# Shaping a minibinder against dihydroneopterin aldolase

The target was dihydroneopterin aldolase from Synergistaceae.

Target sequence: MLTTMTIKGIHFHAFHGALEVERELGQVLEIELSISYDVDPSSLDKDKMPPIMDASVYDIVQKVVMTTKFKAMEGLALEIARRIMLTYSVAELVSVVIRRRQLFIPGDVQSAEVEITVDREDLGEK

Starting binder sequence: GVADLSEDERDEIVRSIAMIFKAVGENIPRDELRELLEEHEDADSIPDAVANLLDSLKERHPDIELSPRFKQNIPEMVMFKLAQSQ

Predicted complex (target, then binder):
């Protein structure tokens, strides 16, 4: 059975970005992710632990975001997905959205986001 | 109040604002930003002083693009940087 866990609205003030101002002043990054995995329905009885723990996924995201500095948001998103897939062998697909609302664009823009979707084949060379 | 800021804090505010505008292609002299900050030292808070500074900056430089949303974000970014500074 294909199962997807989604965690929405994760916020960190962090220092990722291509611009010096982003690395010096930082900005709030809003992160949303989903993890798709196949689970045997018989493994979901009342006495079985979930295959993936949402609190553990949050801790992975926090550690990556708060201990690294990527110039490209795509690189940050890929590292998050990679660490999740390394921790959970059952994960087949990870989607990561990184949204910024404090943009260095002088016009009236509400937000900019990147979304990546990563499968096991994408990670084969890392 | 804003009048209680140290010289280091004033330098950090000015540097942060200069960096923000540099990121959008505007090179505003730090001396001008410092003068504008001093003109608004009577504001109730640092975010208010920065917002007033930005209004005065737009009056001096009408050709600078400064949308309401861009202007609204600047005080928050400055305040976060000040909170990191020792």
């Amino acid at each position: 059975m294909l199962t997807t866990m989604t965690i929405k609205g994760i916020h960190f003030h962090a220092f990722h970005g291509a611009l010096e101002v982003e690395r010096e002043l930082g900005q709030v990054l809003e992160i949303e992710l989903s993890i798709s995995y196949d689970v045997d329905p018989s493994s979901l009885d009342k006495d079985k632990m979930p295959p993936i723990m949402d609190a553990s996924v949050y801790d992975i995201v926090q550690k990556v975001v708060m201990t690294t500095k990527f110039k490209a948001m795509e690189g940050l998103a890929l590292e998050i997905a990679r660490r999740i897939m390394l921790t959970y062998s059952v994960a087949e697909l990870v989607s990561v959205v990184i949204r910024r609302r404090q943009l260095f664009i002088p016009g009236d823009v509400q937000s900019a986001e990147v979304e990546i979707t990563v499968d096991r084949e994408d990670l084969g060379e890392k | 109040g804003v009048a209680d800021l140290s010289e280091d804090e004033r330098d950090e505010i000015v540097r942060s604002i200069a960096m923000i505008f540099k990121a959008v292609g505007e090179n505003i002299p730090r001396d001008e930003l410092r003068e504008l900050l001093e003109e608004h030292e009577d504001a109730d808070s640092i975010p208010d002083a920065v917002a007033n500074l930005l209004d005065s900056l737009k009056e001096r430089h009408p050709d600078i693009e400064l949308s309401p949303r861009f202007k609204q974000n600047i005080p928050e970014m400055v305040m976060f940087k000040l909170a990191q500074s020792q």

All structures and outcomes described here were computed, and none was measured.

## Helix 1 and the approach to helix 4

The first variant carried M19→K: a worse binder, by prediction. On binder helix 1, M19 had rested against target E20, V21 and E24. Lysine might seem a natural partner for those glutamates, but the variant could not be placed reliably on the target. Methionine probably offered a better surface for the valine and the glutamates' carbon stems.

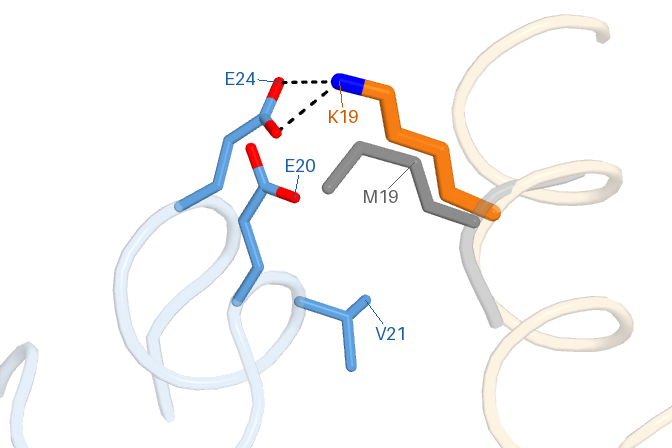
M19→K is shown near target E20, V21 and E24, with the old side chain gray, the new one orange and target residues blue. Throughout, dashed lines are the polar contacts of just the one model drawn; some don't hold up in repeat predictions, and the text doesn't count them.

In the computational screen, E65→S + L66→H + N73→V was predicted to weaken binding. In the binder's loop, E65 had leaned on target P106 and L66 had grazed it, while N73 on helix 4 had met target Q102. No dependable arrangement emerged, so the loss could not be assigned to any one change.

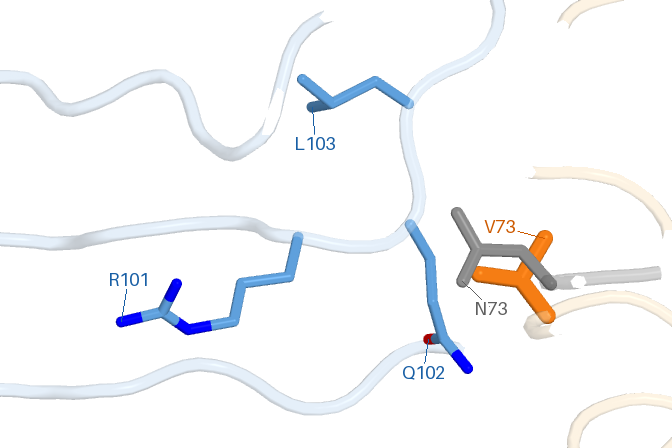
N73→V is shown near target R101, Q102 and L103.

M19→E, compared with the running best, was predicted to reduce affinity sharply. The binder's placement was again uncertain. A likely explanation is that glutamate both removed methionine's nonpolar surface and brought a negative charge up to target E20 and E24. The starting design remained the running best.

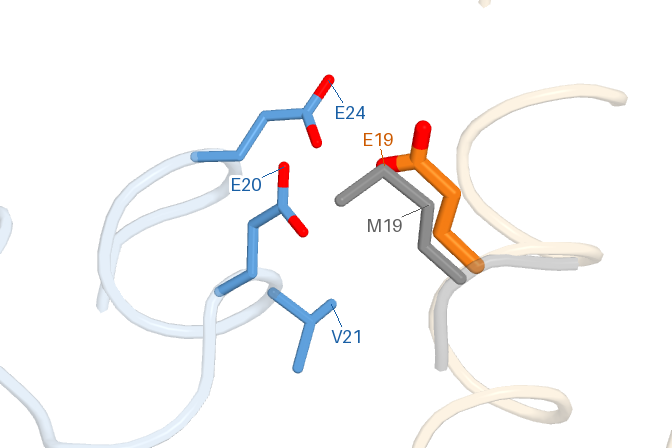
M19→E is shown near target E20, V21 and E24.

## The face of helix 4

Following F80→Y, the modelled complex was about equally stable. Either ring lay against target H13, and the added hydroxyl found no evident partner. The binder kept F80.

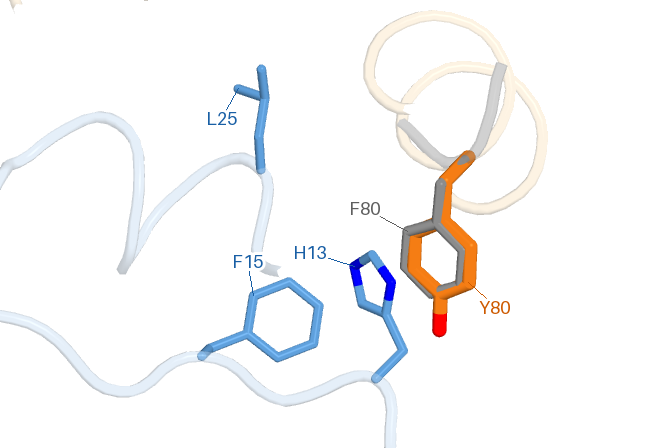
F80→Y is shown near target H13, F15 and L25.

Set against the running best, M77→I came out better in predicted binding. Methionine had touched target F104; isoleucine held that contact and also reached target L25 and Q102, although binder V24 lost touch with F104. The branched, less flexible side chain seemed to fill the space between these target residues better. I77 was carried forward.

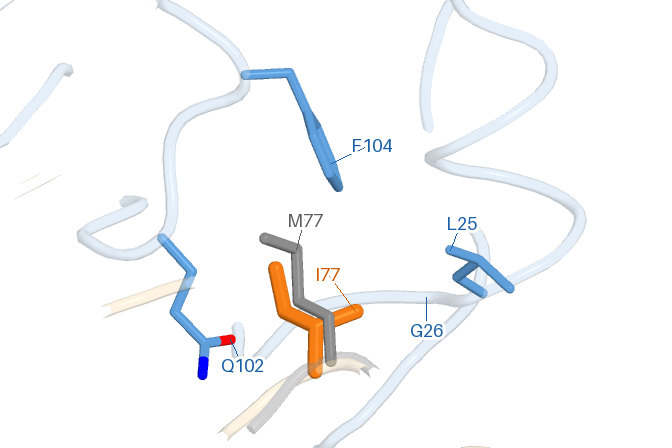
M77→I is shown near target L25, G26, Q102 and F104.

## Around the target's acidic residues

The R15→N variant was about the same as the running best in predicted binding. On binder helix 1, R15 had formed a salt bridge with target E24, whereas the shorter asparagine made no lasting contact. The bridge apparently added little, as is common for ion pairs that compete with water. The change was not kept.

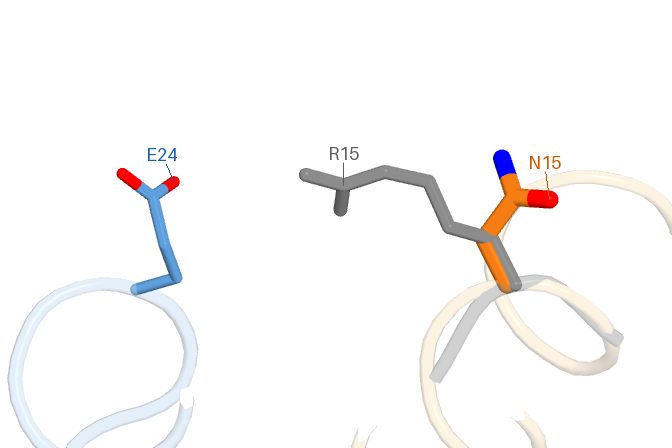
R15→N is shown near target E24.

Next came H40→N + E65→I + Q84→R: essentially no change in expected binding. Binder position 40, on helix 2, had no stable contact with either side chain. Isoleucine took over glutamate's contact with target P106, and arginine took over glutamine's with target F15, while binder R69 stopped resting against target D108. Much the same surface was covered, and the set was not adopted.

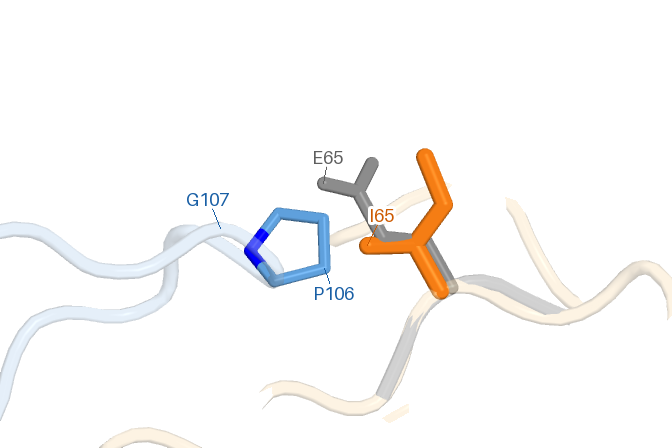
E65→I is shown near target P106 and G107.

Screened on the design containing I77, M19→K was predicted to weaken binding. Methionine had spanned target E20, V21, E24 and L25. Lysine made a salt bridge to E24 but gave up the rest of that patch, and binder R69 eased off target D108. The charge pair seemed a poor exchange for broad nonpolar contact, and M19 stayed.

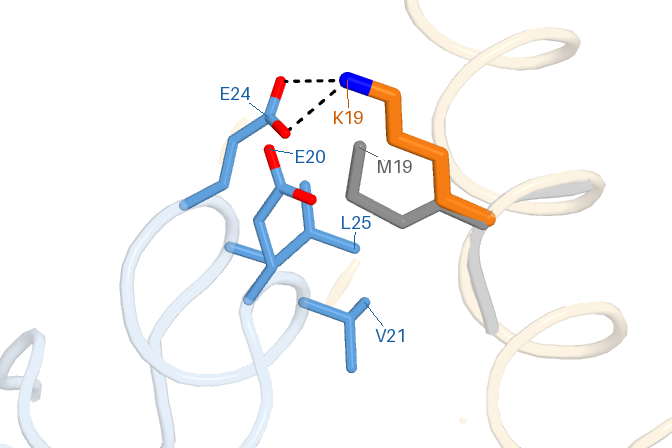
M19→K is shown near target E20, V21, E24 and L25.

S16→A + R69→Q + K81→N, compared with the running best, was predicted to enhance affinity. Alanine kept serine's contact with target L25, offering the leucine a less polar neighbor. Binder R69 had lain along target D108, V109 and Q110 with a salt bridge to D108; glutamine stayed against D108 and made a hydrogen bond to it involving the backbone.

At binder position 81, the hydrogen bond moved from the backbone of target E24 to that of L25, and binder I77 gained contact with target Q27. Shorter side chains may have let the helices settle more snugly, but no change was tested alone. All three were carried forward.

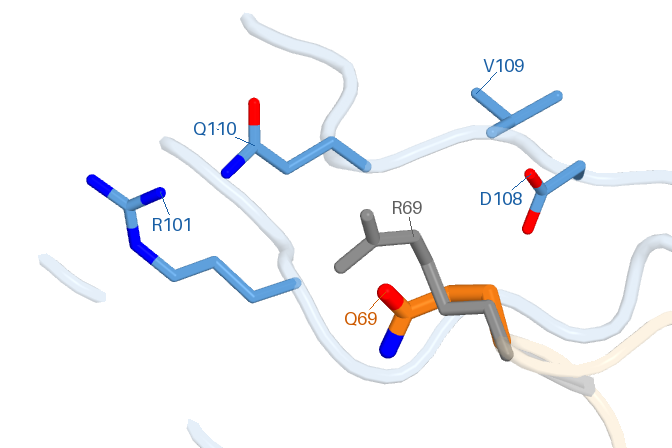
R69→Q is shown near target R101, D108, V109 and Q110.

Following M19→K on this new running best, the computed complex was less stable. Lysine again traded methionine's spread over target E20, V21, E24 and L25 for a salt-bridged contact with E24 alone. Binder A16 lost target L25 and binder V24 lost target I105. New contacts from binder Q69 to target Q110 and binder F80 to target F15 evidently did not compensate, and M19 was retained.

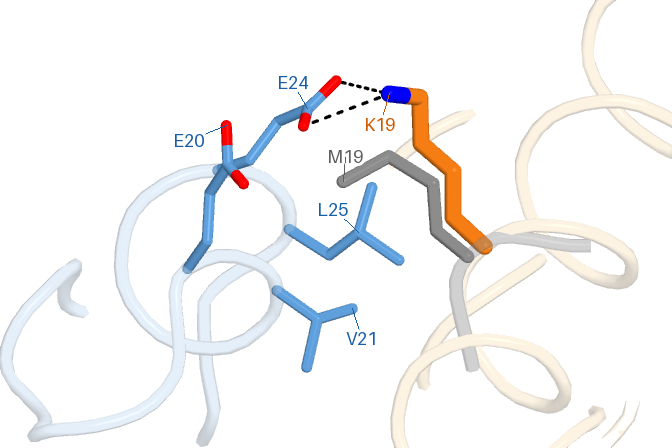
M19→K is shown beside target E20, V21, E24 and L25.

## Helix 4 and its neighbors

Set against the running best, A23→V + E76→I + N81→Y came out far worse in predicted binding. The new side chains still touched target V21, Q102 and L25, respectively, but the hydrogen bonds to Q102 and the L25 backbone were gone. Binder M19, V24 and I77 lost target E20, I105 and Q27, respectively, while binder F80 gained target V28 and Q84 gained target H13. Lost polar bonds and added bulk were both plausible causes, and the set was dropped.

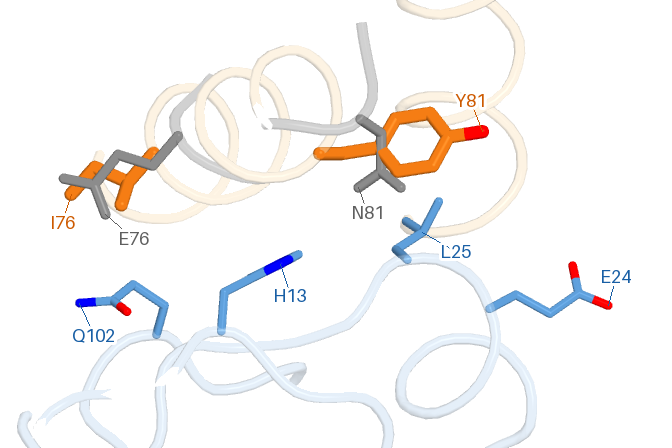
N81→Y and E76→I are shown near target H13, E24, L25 and Q102.

The R15→F + F70→M + F80→N variant was predicted to be a far weaker binder than the running best. Binder R15 had only brushed target E24 and L25, but F70 had covered target I105 and P106, and F80 had met target H13. Removing those rings may have been the cost, though without a trustworthy model of the complex that remained a guess. None of the changes was kept.

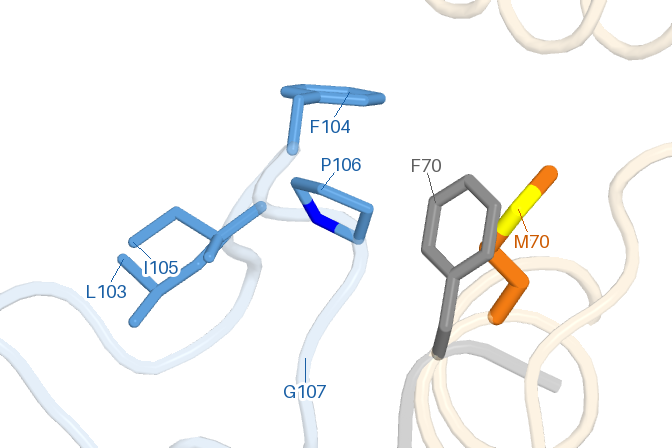
F70→M is shown near the target loop from L103 to G107.

Then came N81→P: a far worse binder, by prediction. Asparagine had sat against target L25 and hydrogen-bonded to its backbone; proline scarcely reached it. Binder I77 also lost target Q27, and binder V24 lost target I105. Proline cannot donate a hydrogen bond and may also have distorted helix 4, and N81 stayed.

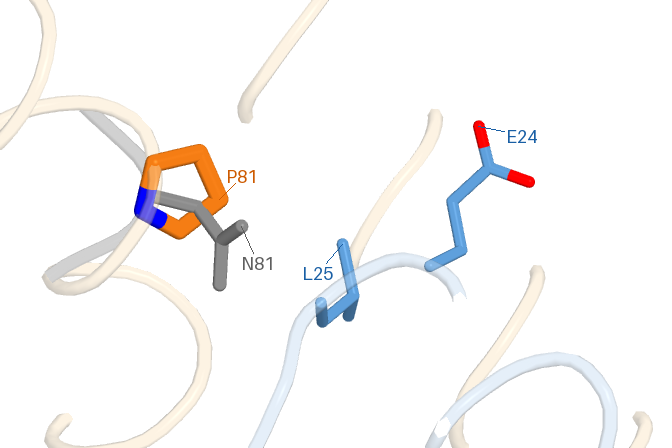
N81→P is shown near target E24 and L25.

In the screen, the reversion I77→M was predicted to weaken binding greatly. Methionine kept target Q102 and F104 but let go of L25 and Q27, and binder N81 lost its bond to the target L25 backbone. Binder A23 gained target F104 and binder S67 gained a hydrogen bond to target D108, without rescuing the variant. Isoleucine, which was retained, appeared to help position N81 as well as make its own contacts.

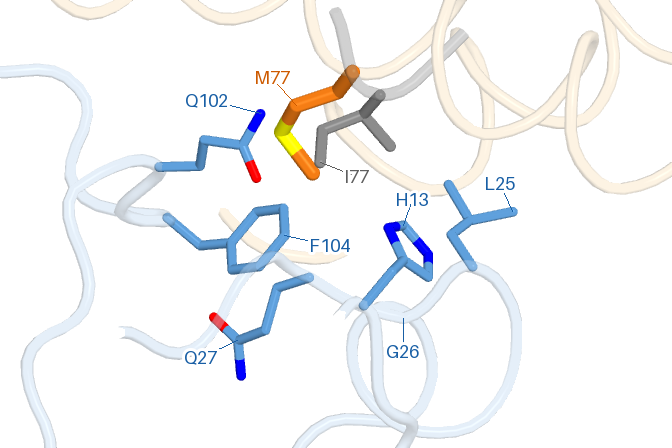
I77→M is shown near target L25, Q27, Q102 and F104.

Q84→R, compared with the running best, was predicted to enhance affinity. By now glutamine had no persistent contact, whereas the longer arginine lay against target F15 and hydrogen-bonded to the backbone of target E24. Binder Q69 gained target Q110, while binder V24 lost target I105.

Arginine had shown no such bond in the earlier, neutral combination. Binder K81 was then still present to engage the target E24 backbone, so its replacement may have freed the site, although the accompanying changes could also have masked a benefit. R84 was carried forward.

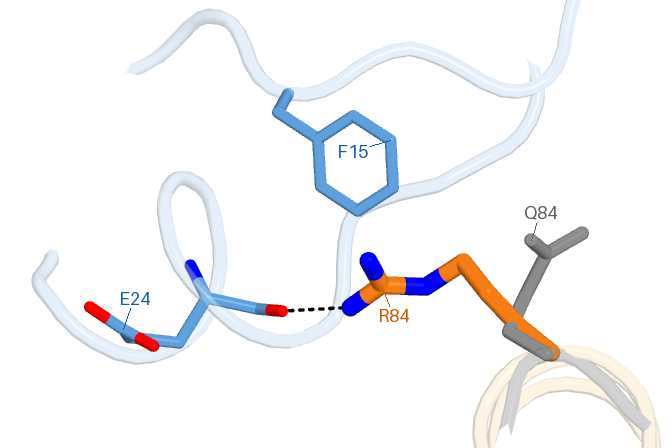
Q84→R is shown near target F15 and E24.

## The binder's loop and the surrounding helices

Following S67→L + F70→Q + R84→Y, the modelled complex was far less stable. Binder S67 had hydrogen-bonded to the backbone of target P106, G107 and D108; leucine merely touched P106 and G107. Glutamine abandoned phenylalanine's contacts with target I105 and P106, and tyrosine met target H13 and F15 without arginine's bond to E24. Binder V24 and E65 also left target P106, and Q69 lost its bond to target D108. The hold on the target loop seemed to unravel, and the set was discarded.

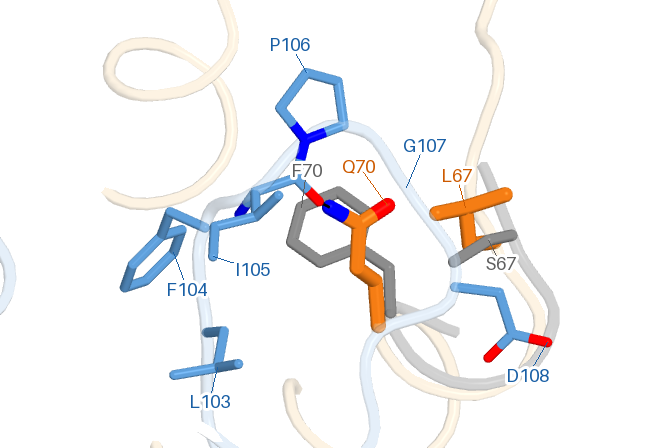
S67→L and F70→Q are shown near the target loop from L103 to D108.

Set against the running best, H40→N alone came out about equivalent in predicted binding. Neither side chain engaged the target from helix 2, and the loss of binder Q69's contact with target Q110 had no evident cost. H40 stayed.

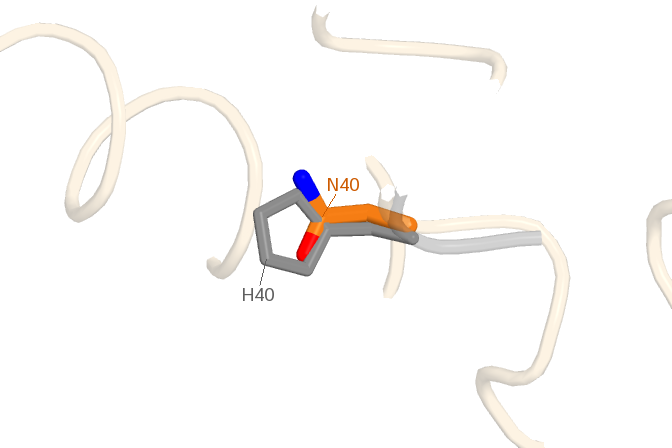
H40→N is shown with no target residue close enough to draw.

The A23→Y variant was a far weaker binder than the running best, according to the prediction. Like alanine, tyrosine touched target V21 from helix 1. Binder F80 gained target F15, but S67 lost its bond to the target D108 backbone and I77 lost target Q27. These distant effects suggested that the large ring shifted the whole binder, and A23 was retained.

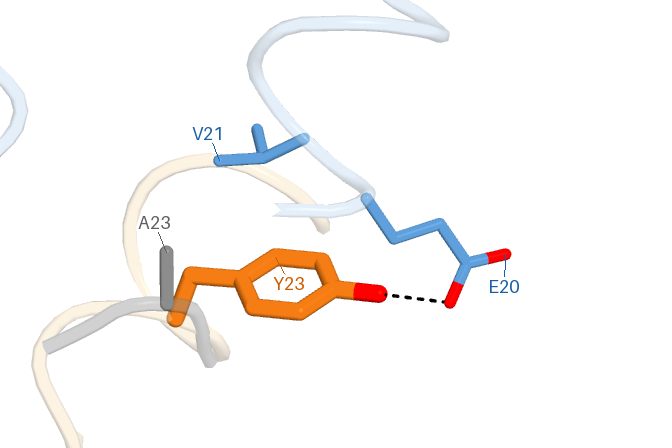
A23→Y is shown near target E20 and V21.

Another variant carried M19→L + S67→V + Q69→S: a far worse binder, as computed. Leucine kept target E20 and L25 but missed V21 and E24. Valine stayed beside target G107 and D108 without serine's hydrogen bonds, and binder S69 only skimmed that loop. Binder E65 lost target P106, and F70 lost both I105 and P106 of the target.

Helix 1 gained a salt bridge from binder K22 to target E20, and contacts from A23 and V24 to target F104. The binder may have tipped toward that helix at the loop's expense, though no single change could be blamed. The set was not kept.

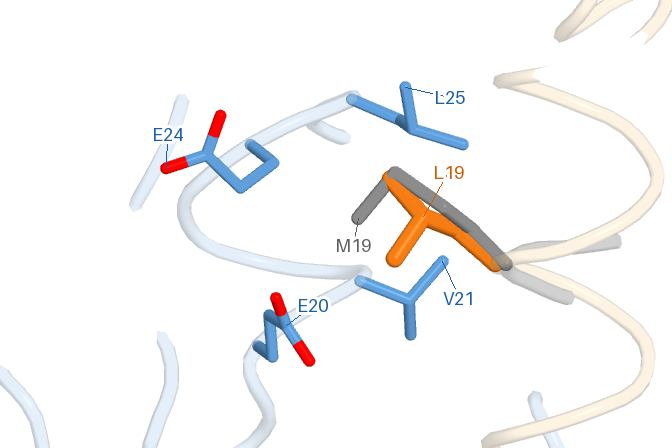
M19→L is shown near target E20, V21, E24 and L25.

## The whole interface

The best design overall carried S16→A + R69→Q + M77→I + K81→N + Q84→R. It was predicted to bind far better than the starting design, and its interface was modelled with confidence.

Final binder sequence: GVADLSEDERDEIVRAIAMIFKAVGENIPRDELRELLEEHEDADSIPDAVANLLDSLKERHPDIELSPQFKQNIPEIVMFNLARSQ

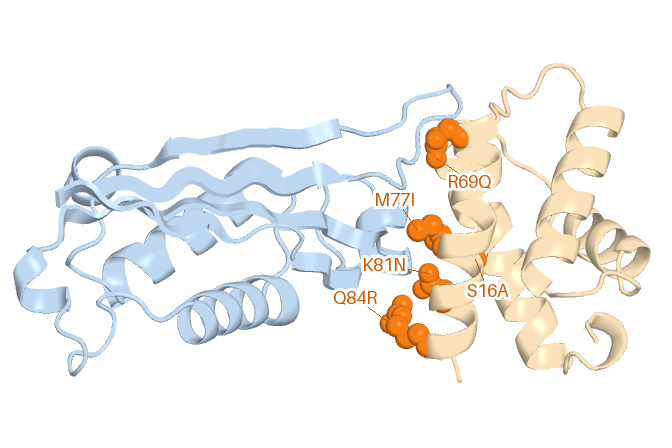
The final complex is shown with the target pale blue, the binder pale orange and side chains that differ from the start as orange spheres.

On binder helix 1, the predictions favored nonpolar side chains of fitting size: methionine at 19 across target E20, V21, E24 and L25, and a small alanine at 23 against target V21. Binder A16 and I20 also met target L25, though neither was tested alone. In and just after the binder's loop, the favored designs kept S67 bonded to the target backbone from P106 to D108, and the F70 ring over target I105 and P106. The evidence for both came from combined changes.

On helix 4, the predictions favored a branched isoleucine at 77 between target L25 and F104, an asparagine at 81 bonded to the target L25 backbone, and, alongside it, an arginine at 84 reaching target F15 and the E24 backbone. Either phenylalanine or tyrosine served at 80 against target H13.

They argued against charge at binder position 19, a large ring at 23, proline at 81, and combinations that stripped away the loop contacts. Despite the target's acidic residues, close nonpolar fit and hydrogen bonds to its backbone appeared to matter more for predicted binding than salt bridges did.